# Minibinder against a YbaB/EbfC-family nucleoid-associated protein from Actinomycetes

The target is a nucleoid-associated protein of the YbaB/EbfC family, from Actinomycetes.

Target sequence: MGATERPDVAAMRAYADELRQMFNRLQDEGLELHAKAKAVQVTETSPDGLVSVTVGARGELIRLDLDPRIYRRPDARALADTIAETARKAAAKAQENVMRILEPVIPADQFKAHLDGDVETVLARLADDMGGGR

Starting binder, an 81-residue minibinder: MSSGKIKERVLKLLREFEEYMEENGASESVIKLARRVIKIVEDSDDDNDPFEIFLYYFAALLFAVLVRISKVEKKIEEEEQ

Folding the sequences together gives this model.
């Protein structure tokens, strides 16, 4: 008689097992999102097609491609301006892609607080999330 | 003025929550999972960018689940006594 588990205890064990499965899934999915965001690369091409810039997830320059036609009408100032603008556009798109990937976990108001440098707001929200509020 | 890196503040908060769970009878398996979550943050880059902020909220989410697991496990122990 004492060998069998009571139905109400069995239900609580099943629920605890579900919670542990949820923990493992959340851990795997969250680490996958983090890795996906770090792997972001964006290639932007200038309107005339002569300049292509590839940047990484932090906007770092990975690759610069220049079409040989740039030598037909040499203008170093114009080329430099085009490279800078193309790189700026690529970096903006990379940041946008990173934020879109990470958005499901980071609350929208925390994106704004982070961009504004409001550390106090970020820490307060983290404490609430972990404690479940009061 | 020098608040230091947000990572150090987050780690302090996570370690305080882990200690709180341990003082309140969380099982060894729950504490082991909590330490794994803390290690994810410890191993993160020191840059204060979206990648690292994401890990902080991700860690908070995982800790919330661990708190729930611990509460259910306590109820099971009470019913078995």
């Amino acid at each position: 008689m004492g060998a069998t588990e009571r139905p109400d205890v069995a239900a609580m064990r099943a629920y605890a097992d579900e919670l542990r499965q949820m923990f493992n899934r959340l851990q795997d999915e969250g680490l996958e999102l983090h890795a996906k965001a770090k792997a972001v690369q964006v290639t932007e091409t200038s309107p005339d097609g002569l300049v292509s810039v590839t940047v990484g997830a932090r906007g770092e320059l990975i690759r610069l491609d220049l079409d040989p036609r740039i030598y037909r009408r040499p203008d170093a100032r114009a080329l430099a301006d085009t490279i800078a603008e193309t790189a700026r556009k690529a970096a903006a798109k990379a940041q946008e892609n990173v934020m879109r990937i990470l958005e499901p976990v980071i609350p929208a108001d925390q994106f704004k607080a982070h961009l504004d440098g409001d550390v106090e707001t970020v820490l307060a929200r983290l404490a609430d999330d972990m404690g479940g509020g009061r | 003025m020098s608040s230091g890196k947000i990572k150090e503040r987050v780690l302090k908060l996570l370690r305080e929550f882990e200690e709180y769970m341990e003082e309140n009878g969380a099982s060894e398996s729950v504490i082991k999972l909590a330490r794994r979550v803390i290690k994810i943050v410890e191993d993160s880059d020191d840059d204060n960018d979206p990648f690292e902020i994401f890990l902080y909220y991700f860690a908070a989410l995982l800790f919330a689940v661990l708190v729930r697991i611990s509460k259910v496990e306590k109820k099971i122990e009470e019913e078995e006594q």

All structures and binding effects on this page are computed, not measured, and any of them could be wrong.

## Ala60 to His, Glu73 to Leu, Glu79 to Asp

After Ala60 to His, Glu73 to Leu and Glu79 to Asp, the binder was predicted to hold on to the target far more loosely than the starting design did. All three positions are on helix 3. Ala60 had sat against target Leu126 and Met130; His60 met Asp129 instead. Glu73 had a salt bridge with target Arg20, which Leu73 could not make, and this lost charge pairing may be part of the cost. Asp79 stayed close to target Asp8, a like charge, and still touched Met12. The starting design remained the working design.

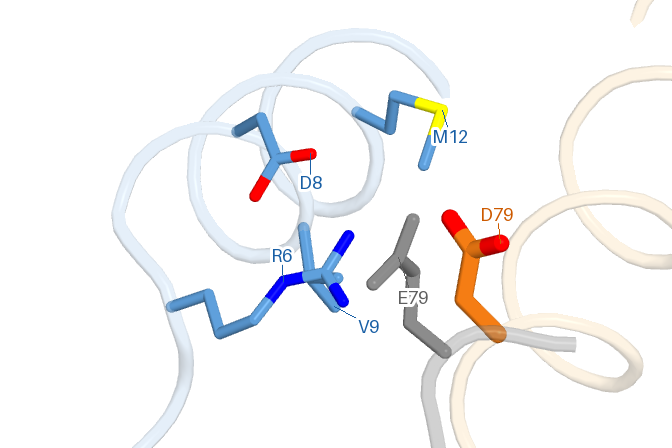
Glu79 to Asp, with the old side chain in gray, the new one in orange and the target's Arg6, Asp8, Val9 and Met12 in blue. Dashes in these pictures mark polar contacts in a single prediction; only those that persist from model to model count as bonds in the text.

## Leu13 to Met, Phe58 to Leu, Leu61 to Lys

Helix 1 and helix 3, Leu13 to Met, Phe58 to Leu and Leu61 to Lys in the binder: together these were predicted to strengthen binding to the target. Met13 kept its predecessor's contacts with target Leu126, Ala127 and Met130 and added Leu123. Leu58 still covered Leu26, Gly30 and Leu31, giving up only Gln27. Residue 61 had no steady contact as Leu, but Lys61 lay against target Val105, perhaps through the nonpolar part of its long chain. The gain cannot be assigned to any one mutation. All three were carried forward into a new working design.

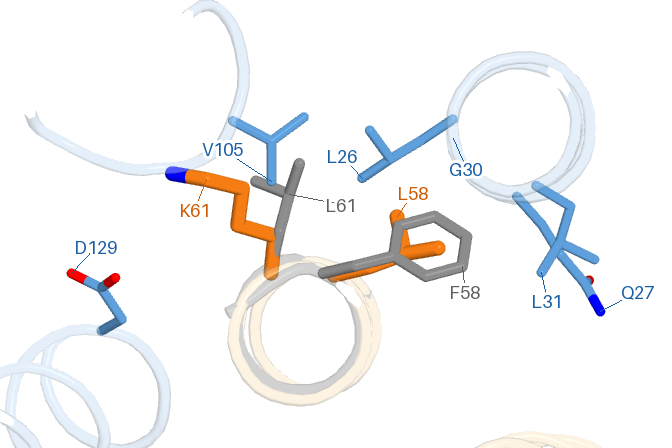
Phe58 to Leu and Leu61 to Lys, beside the target's Leu26, Gln27, Gly30, Leu31 and Val105.

## Val37 to Tyr, Leu66 to Gln, Glu79 to Arg

With Val37 to Tyr, Leu66 to Gln and Glu79 to Arg made, the binder was expected to bind the target much worse. Val37 on helix 2 and Leu66 on helix 3 had both rested against target Phe23. Tyr37 left it and only grazed His114, while Gln66 kept just a light touch, so weaker nonpolar cover over Phe23 is a plausible reason. Arg79 gained a salt bridge with target Asp8 but came near Arg6, a like charge. Elsewhere, the hydrogen bond from Ser29 to Arg20 disappeared. None of these mutations was kept.

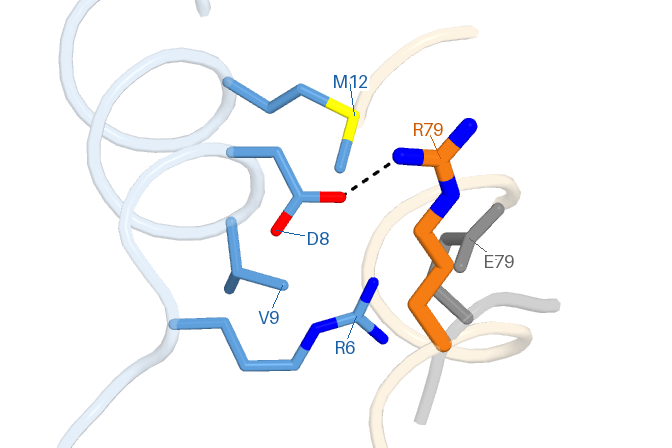
Glu79 to Arg, beside the target's Arg6, Asp8, Val9 and Met12.

## Phe51 to Tyr, Leu58 to Tyr

Phe51 to Tyr with Leu58 to Tyr was predicted to be a setback. Both residues are on helix 3. The backbone of Phe51 had hydrogen-bonded to target His34; with Tyr51 that bond was gone, although the ring still lay against His34, Lys38, Ala57 and Arg58. Tyr58 lost Leu26 but gained a hydrogen bond from its side chain to the backbone of Gln27. One possible cost is the new hydroxyl at 51, which found no hydrogen bond of its own. The working design kept Phe51 and Leu58.

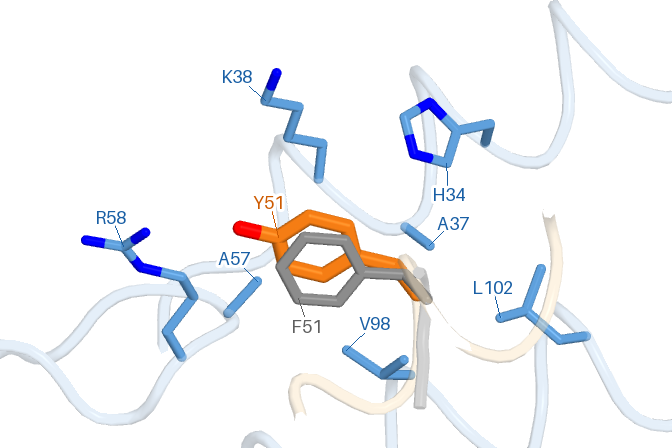
Phe51 to Tyr, beside the target's His34, Lys38, Ala57 and Arg58.

## Leu33 to Met, Val67 to Arg

After Leu33 to Met and Val67 to Arg, the binder was predicted to hold on to the target about as tightly as the working design did. On helix 2, Met33 covered target Phe23 just as Leu33 had, one flexible nonpolar chain standing in for another. On helix 3, Val67 had no steady contact, whereas Arg67 reached Gly131, lying against it and hydrogen-bonding to its backbone. Tyr57 lost its contact with Val122. With no clear gain, neither mutation was carried forward.

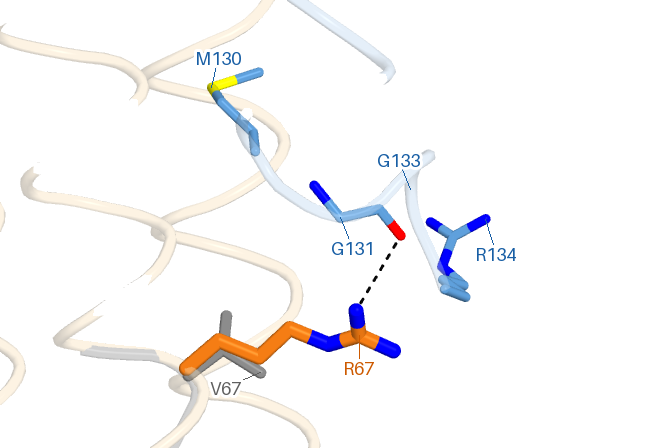
Val67 to Arg, beside the target's Met130 and Gly131.

## Leu33 to Met, Tyr57 to Met

Helix 2 and helix 3, Leu33 to Met and Tyr57 to Met in the binder: predicted to leave binding to the target as it was. Met33 again stayed on target Phe23. Tyr57 had a hydrogen bond to Gln110 and a broad set of nonpolar contacts. Met57 lost that bond along with Pro107 and Val122, but kept Ile106, Gln110, Arg125 and Leu126. New contacts from Ile53 to Phe111 and from Ala60 to Leu126 may have made up the difference. The working design was unchanged.

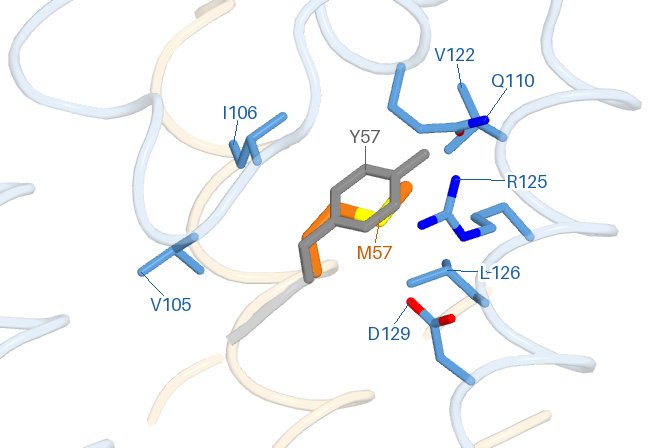
Tyr57 to Met, beside the target's Ile106, Gln110, Val122, Arg125 and Leu126.

## Asn48 to Ile, Ile53 to Lys, Leu62 to Asp

With Asn48 to Ile, Ile53 to Lys and Leu62 to Asp made, the binder was expected to bind the target worse. In the loop before helix 3, the backbone of Asn48 had hydrogen-bonded to target His114; Ile48 had no steady contact. On helix 3, Lys53 shifted from His114 to Leu115. Asp62 still touched Phe23 but lost Leu26 and Gln27, and a charged group suits that largely nonpolar patch poorly, which may have contributed. All three mutations were dropped.

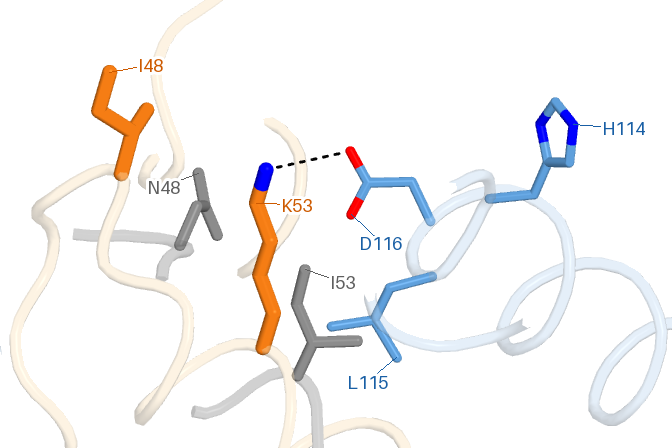
Asn48 to Ile and Ile53 to Lys, beside the target's His114 and Leu115.

## Val30 to Ile, Tyr56 to Glu, Leu66 to Ser

Val30 to Ile, Tyr56 to Glu and Leu66 to Ser were together predicted to be a setback. On helix 2, Ile30 grazed target Arg20 much as Val30 had. On helix 3, Tyr56 had sat against Leu126, while Glu56 made only slight contact there and with His114. Ser66 likewise kept only a light touch on Phe23. Replacing nonpolar surface with small or charged groups at 56 and 66 is a likely reason, though the two were not separated. The working design stayed as it was.

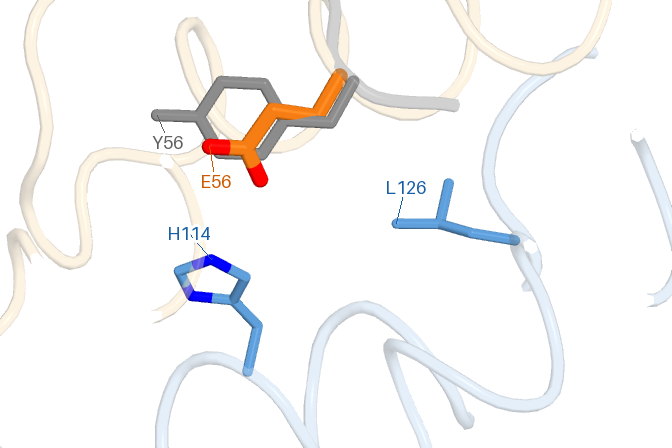
Tyr56 to Glu, beside the target's His114 and Leu126.

## Phe54 to Thr, Leu62 to Phe

After Phe54 to Thr and Leu62 to Phe, both on helix 3, the binder was predicted to hold on to the target more loosely than the working design did. Phe54 had filled a pocket lined by target Gly30, Leu33, His34, Leu102, Val105 and Ile106; Thr54 kept only His34 and Leu102. Phe62 held all of Leu62's contacts, with Phe23, Leu26 and Gln27. The smaller side chain at 54 therefore looks the likelier cause, although no test isolated it. Neither mutation was kept.

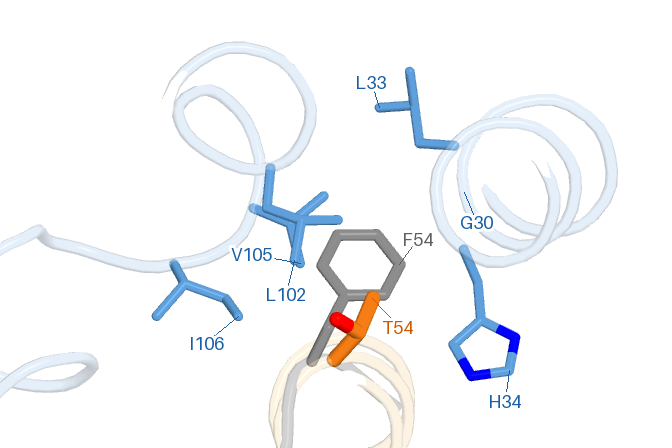
Phe54 to Thr, beside the target's Gly30, Leu33, His34, Leu102, Val105 and Ile106.

## Pro50 to Ile, Val67 to Arg

Start and middle of helix 3, Pro50 to Ile and Val67 to Arg in the binder: predicted to strengthen binding to the target. Pro50 had touched only His114. Ile50 also reached Leu102, Ile106 and Phe111, and its backbone hydrogen-bonded to His114. Arg67 again hydrogen-bonded to the backbone of Gly131. Since Val67 to Arg had made little difference alongside Leu33 to Met, the added nonpolar contact at 50 may matter more, but the pair was not split. Both mutations joined the working design.

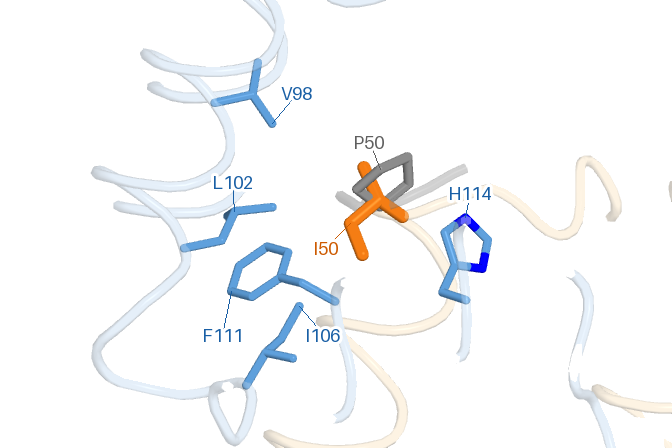
Pro50 to Ile, beside the target's Leu102, Ile106, Phe111 and His114.

## Leu62 to Met, Glu79 to Asp

With Leu62 to Met and Glu79 to Asp made, the binder was expected to bind the target equally well. Met62 kept Phe23, Leu26 and Gln27, as one nonpolar chain replaced another of similar size. In the working design Glu79 had a salt bridge with target Arg6 and touched Met12. Asp79, one carbon shorter, lost both and stayed near Asp8, a like charge. That loss appeared to cost little here. The working design did not change.

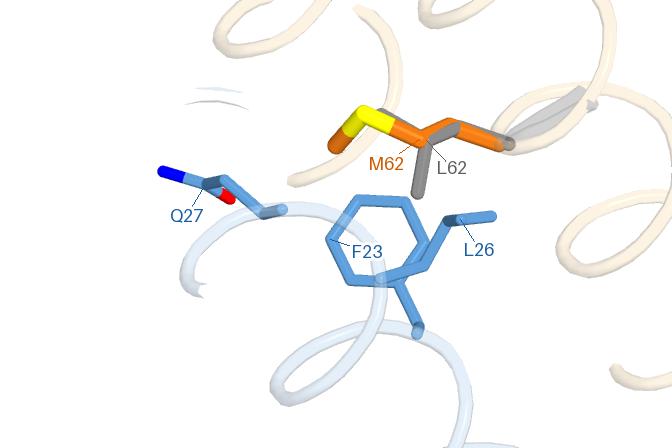
Leu62 to Met, beside the target's Phe23, Leu26 and Gln27.

## Arg9 to His, Asp49 to Lys, Glu79 to Leu

Arg9 to His, Asp49 to Lys and Glu79 to Leu were together predicted to be a severe setback. The model could not place this binder reliably, so there are no new contacts to compare. In the working design, Arg9 on helix 1 paired with target Glu120, Asp49 in the loop with Arg58, and Glu79 on helix 3 with Arg6. The mutations remove or reverse the charge behind the latter two salt bridges and weaken it at the first, which may explain the result. All three were rejected.

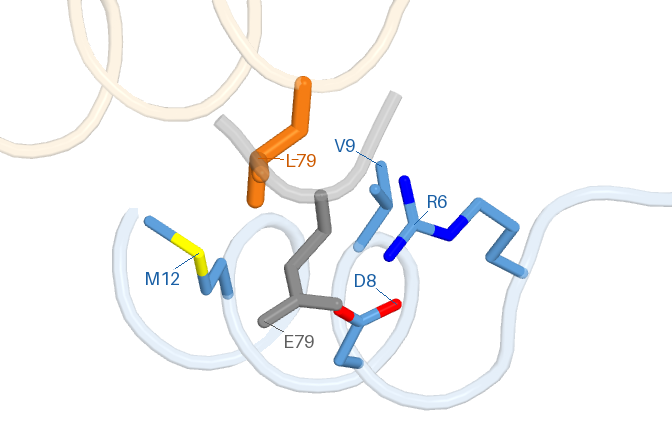
Glu79 to Leu, beside the target's Arg6, Asp8, Val9 and Met12.

## Ile6 to Tyr, Leu14 to Met, Leu55 to Phe

After Ile6 to Tyr, Leu14 to Met and Leu55 to Phe, the binder was predicted to hold on to the target about as tightly as the working design did. On helix 1, Tyr6 kept Val119 and added Val122 and Leu123, and Met14 stayed on Met130. On helix 3, Phe55 still lay against His34. Against these gains, Phe51 lost its backbone hydrogen bond to His34, and Ile40 lost Leu31. The changes may simply have offset one another. None was carried forward.

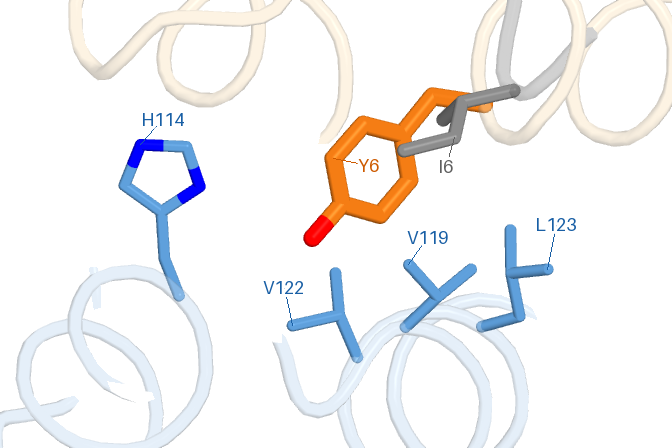
Ile6 to Tyr, beside the target's Val119, Val122 and Leu123.

## Leu14 to Phe, Leu33 to Asp, Arg36 to Leu

Helix 1 and helix 2, Leu14 to Phe, Leu33 to Asp and Arg36 to Leu in the binder: predicted to leave binding to the target unchanged. Phe14 stayed on Met130. Asp33 still touched Phe23 and formed a salt bridge with nearby Arg20, an opposite charge that may explain why an acid was tolerated there. Arg36 had only brushed Phe23, Asn24 and Gln27, and Leu36 had no steady contact. The working design stood.

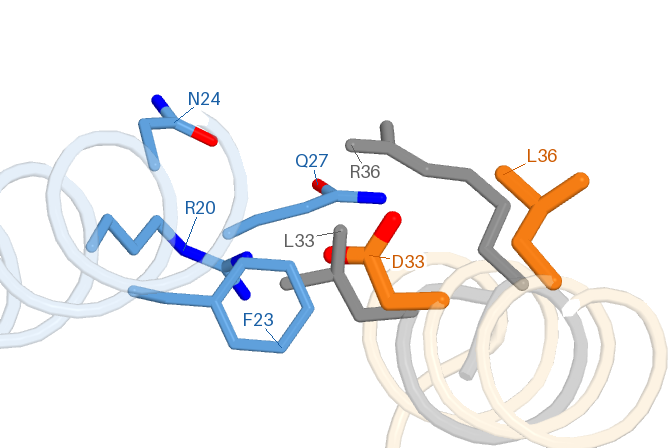
Leu33 to Asp and Arg36 to Leu, beside the target's Arg20, Phe23, Asn24 and Gln27.

## Arg68 to Glu, Glu73 to Asp, Glu80 to Trp

With Arg68 to Glu, Glu73 to Asp and Glu80 to Trp made, all on helix 3, the binder was expected to bind the target about equally well. Glu68 lost the hydrogen bond to Tyr15 but stayed against Leu19. Asp73 kept the salt bridge with Arg20, as its matching charge would allow. Trp80 gave up the salt bridge with Arg13 and lay against Glu5 and Val9 instead. The working design was kept.

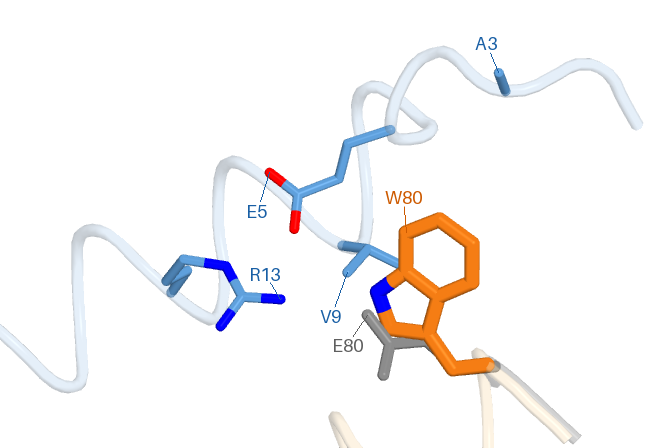
Glu80 to Trp, beside the target's Glu5, Val9 and Arg13.

## Met13 to Gly, Lys75 to Arg

Met13 to Gly with Lys75 to Arg was predicted to be a wash. On helix 1, Gly13 has no side chain and lost Leu126, Ala127 and Met130 altogether. On helix 3, Arg75 brushed Met12 just as Lys75 had. Tyr57 also lost Val105 and Ile106. These contacts do not explain why the prediction held steady. Neither mutation was carried forward.

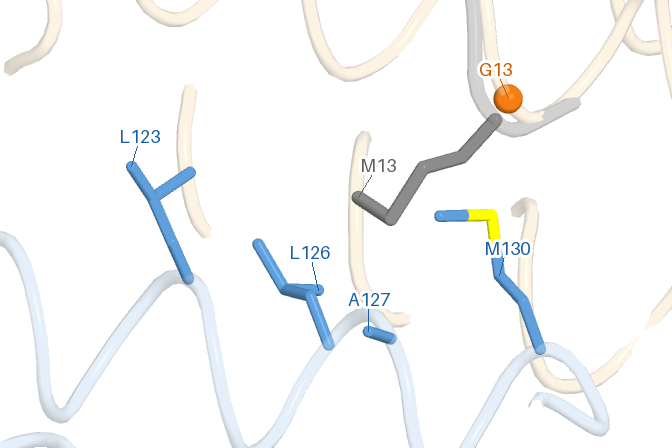
Met13 to Gly, beside the target's Leu126, Ala127 and Met130.

## The best design

The best design overall is the one that gained Pro50 to Ile and Val67 to Arg on top of Leu13 to Met, Phe58 to Leu and Leu61 to Lys. It was predicted to bind far better than the starting design.

Final binder sequence: MSSGKIKERVLKMLREFEEYMEENGASESVIKLARRVIKIVEDSDDDNDIFEIFLYYLAAKLFAVLRRISKVEKKIEEEEQ

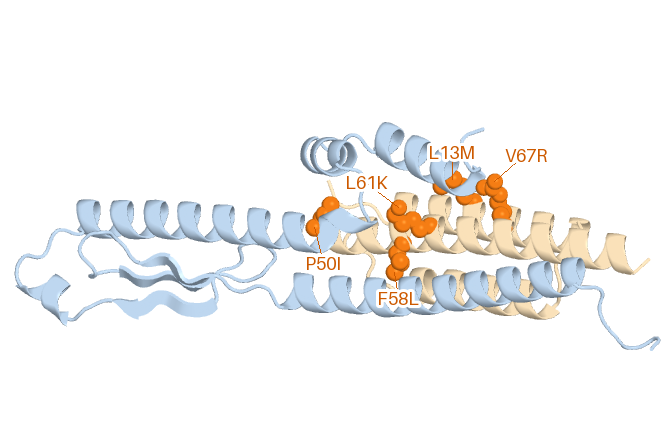
The whole final complex, with the target in pale blue, the binder in pale orange and the side chains that differ from the start as orange spheres.

## What this target wants from a binder

The predictions favor a helix 3 with a mostly nonpolar face. Phe54 fills the pocket around target His34, Leu102 and Ile106, and a large nonpolar side chain looks best there. Ile50 extends that contact to Phe111. Position 58 seems to suit Leu, and 62 accepts Leu or Met, while Asp62 appeared only in a weaker design. Target Phe23 wants nonpolar cover, especially from Leu66: both polar replacements there came in weaker designs, always with other mutations. Position 33 is more forgiving, accepting Met, or Asp beside Arg20.

Charge matters around this core. An acid at 73 suits target Arg20, and Asp49 faces Arg58. At 79, Asp was tolerated in one pairing, while Arg and Leu appeared only in much weaker designs, so keeping an acid is the cautious choice. Lys61 and Arg67 came in with the improved designs, but their own shares are unknown.

Positions 6, 13, 14, 55, 57, 68 and 80 tolerated the changes tried in the later designs, so a lost contact there need not be costly. The main things to avoid are polar or shrunken side chains in the nonpolar core and reversed charges opposite the target's arginines. Because every design combined mutations, these remain leads to test one at a time.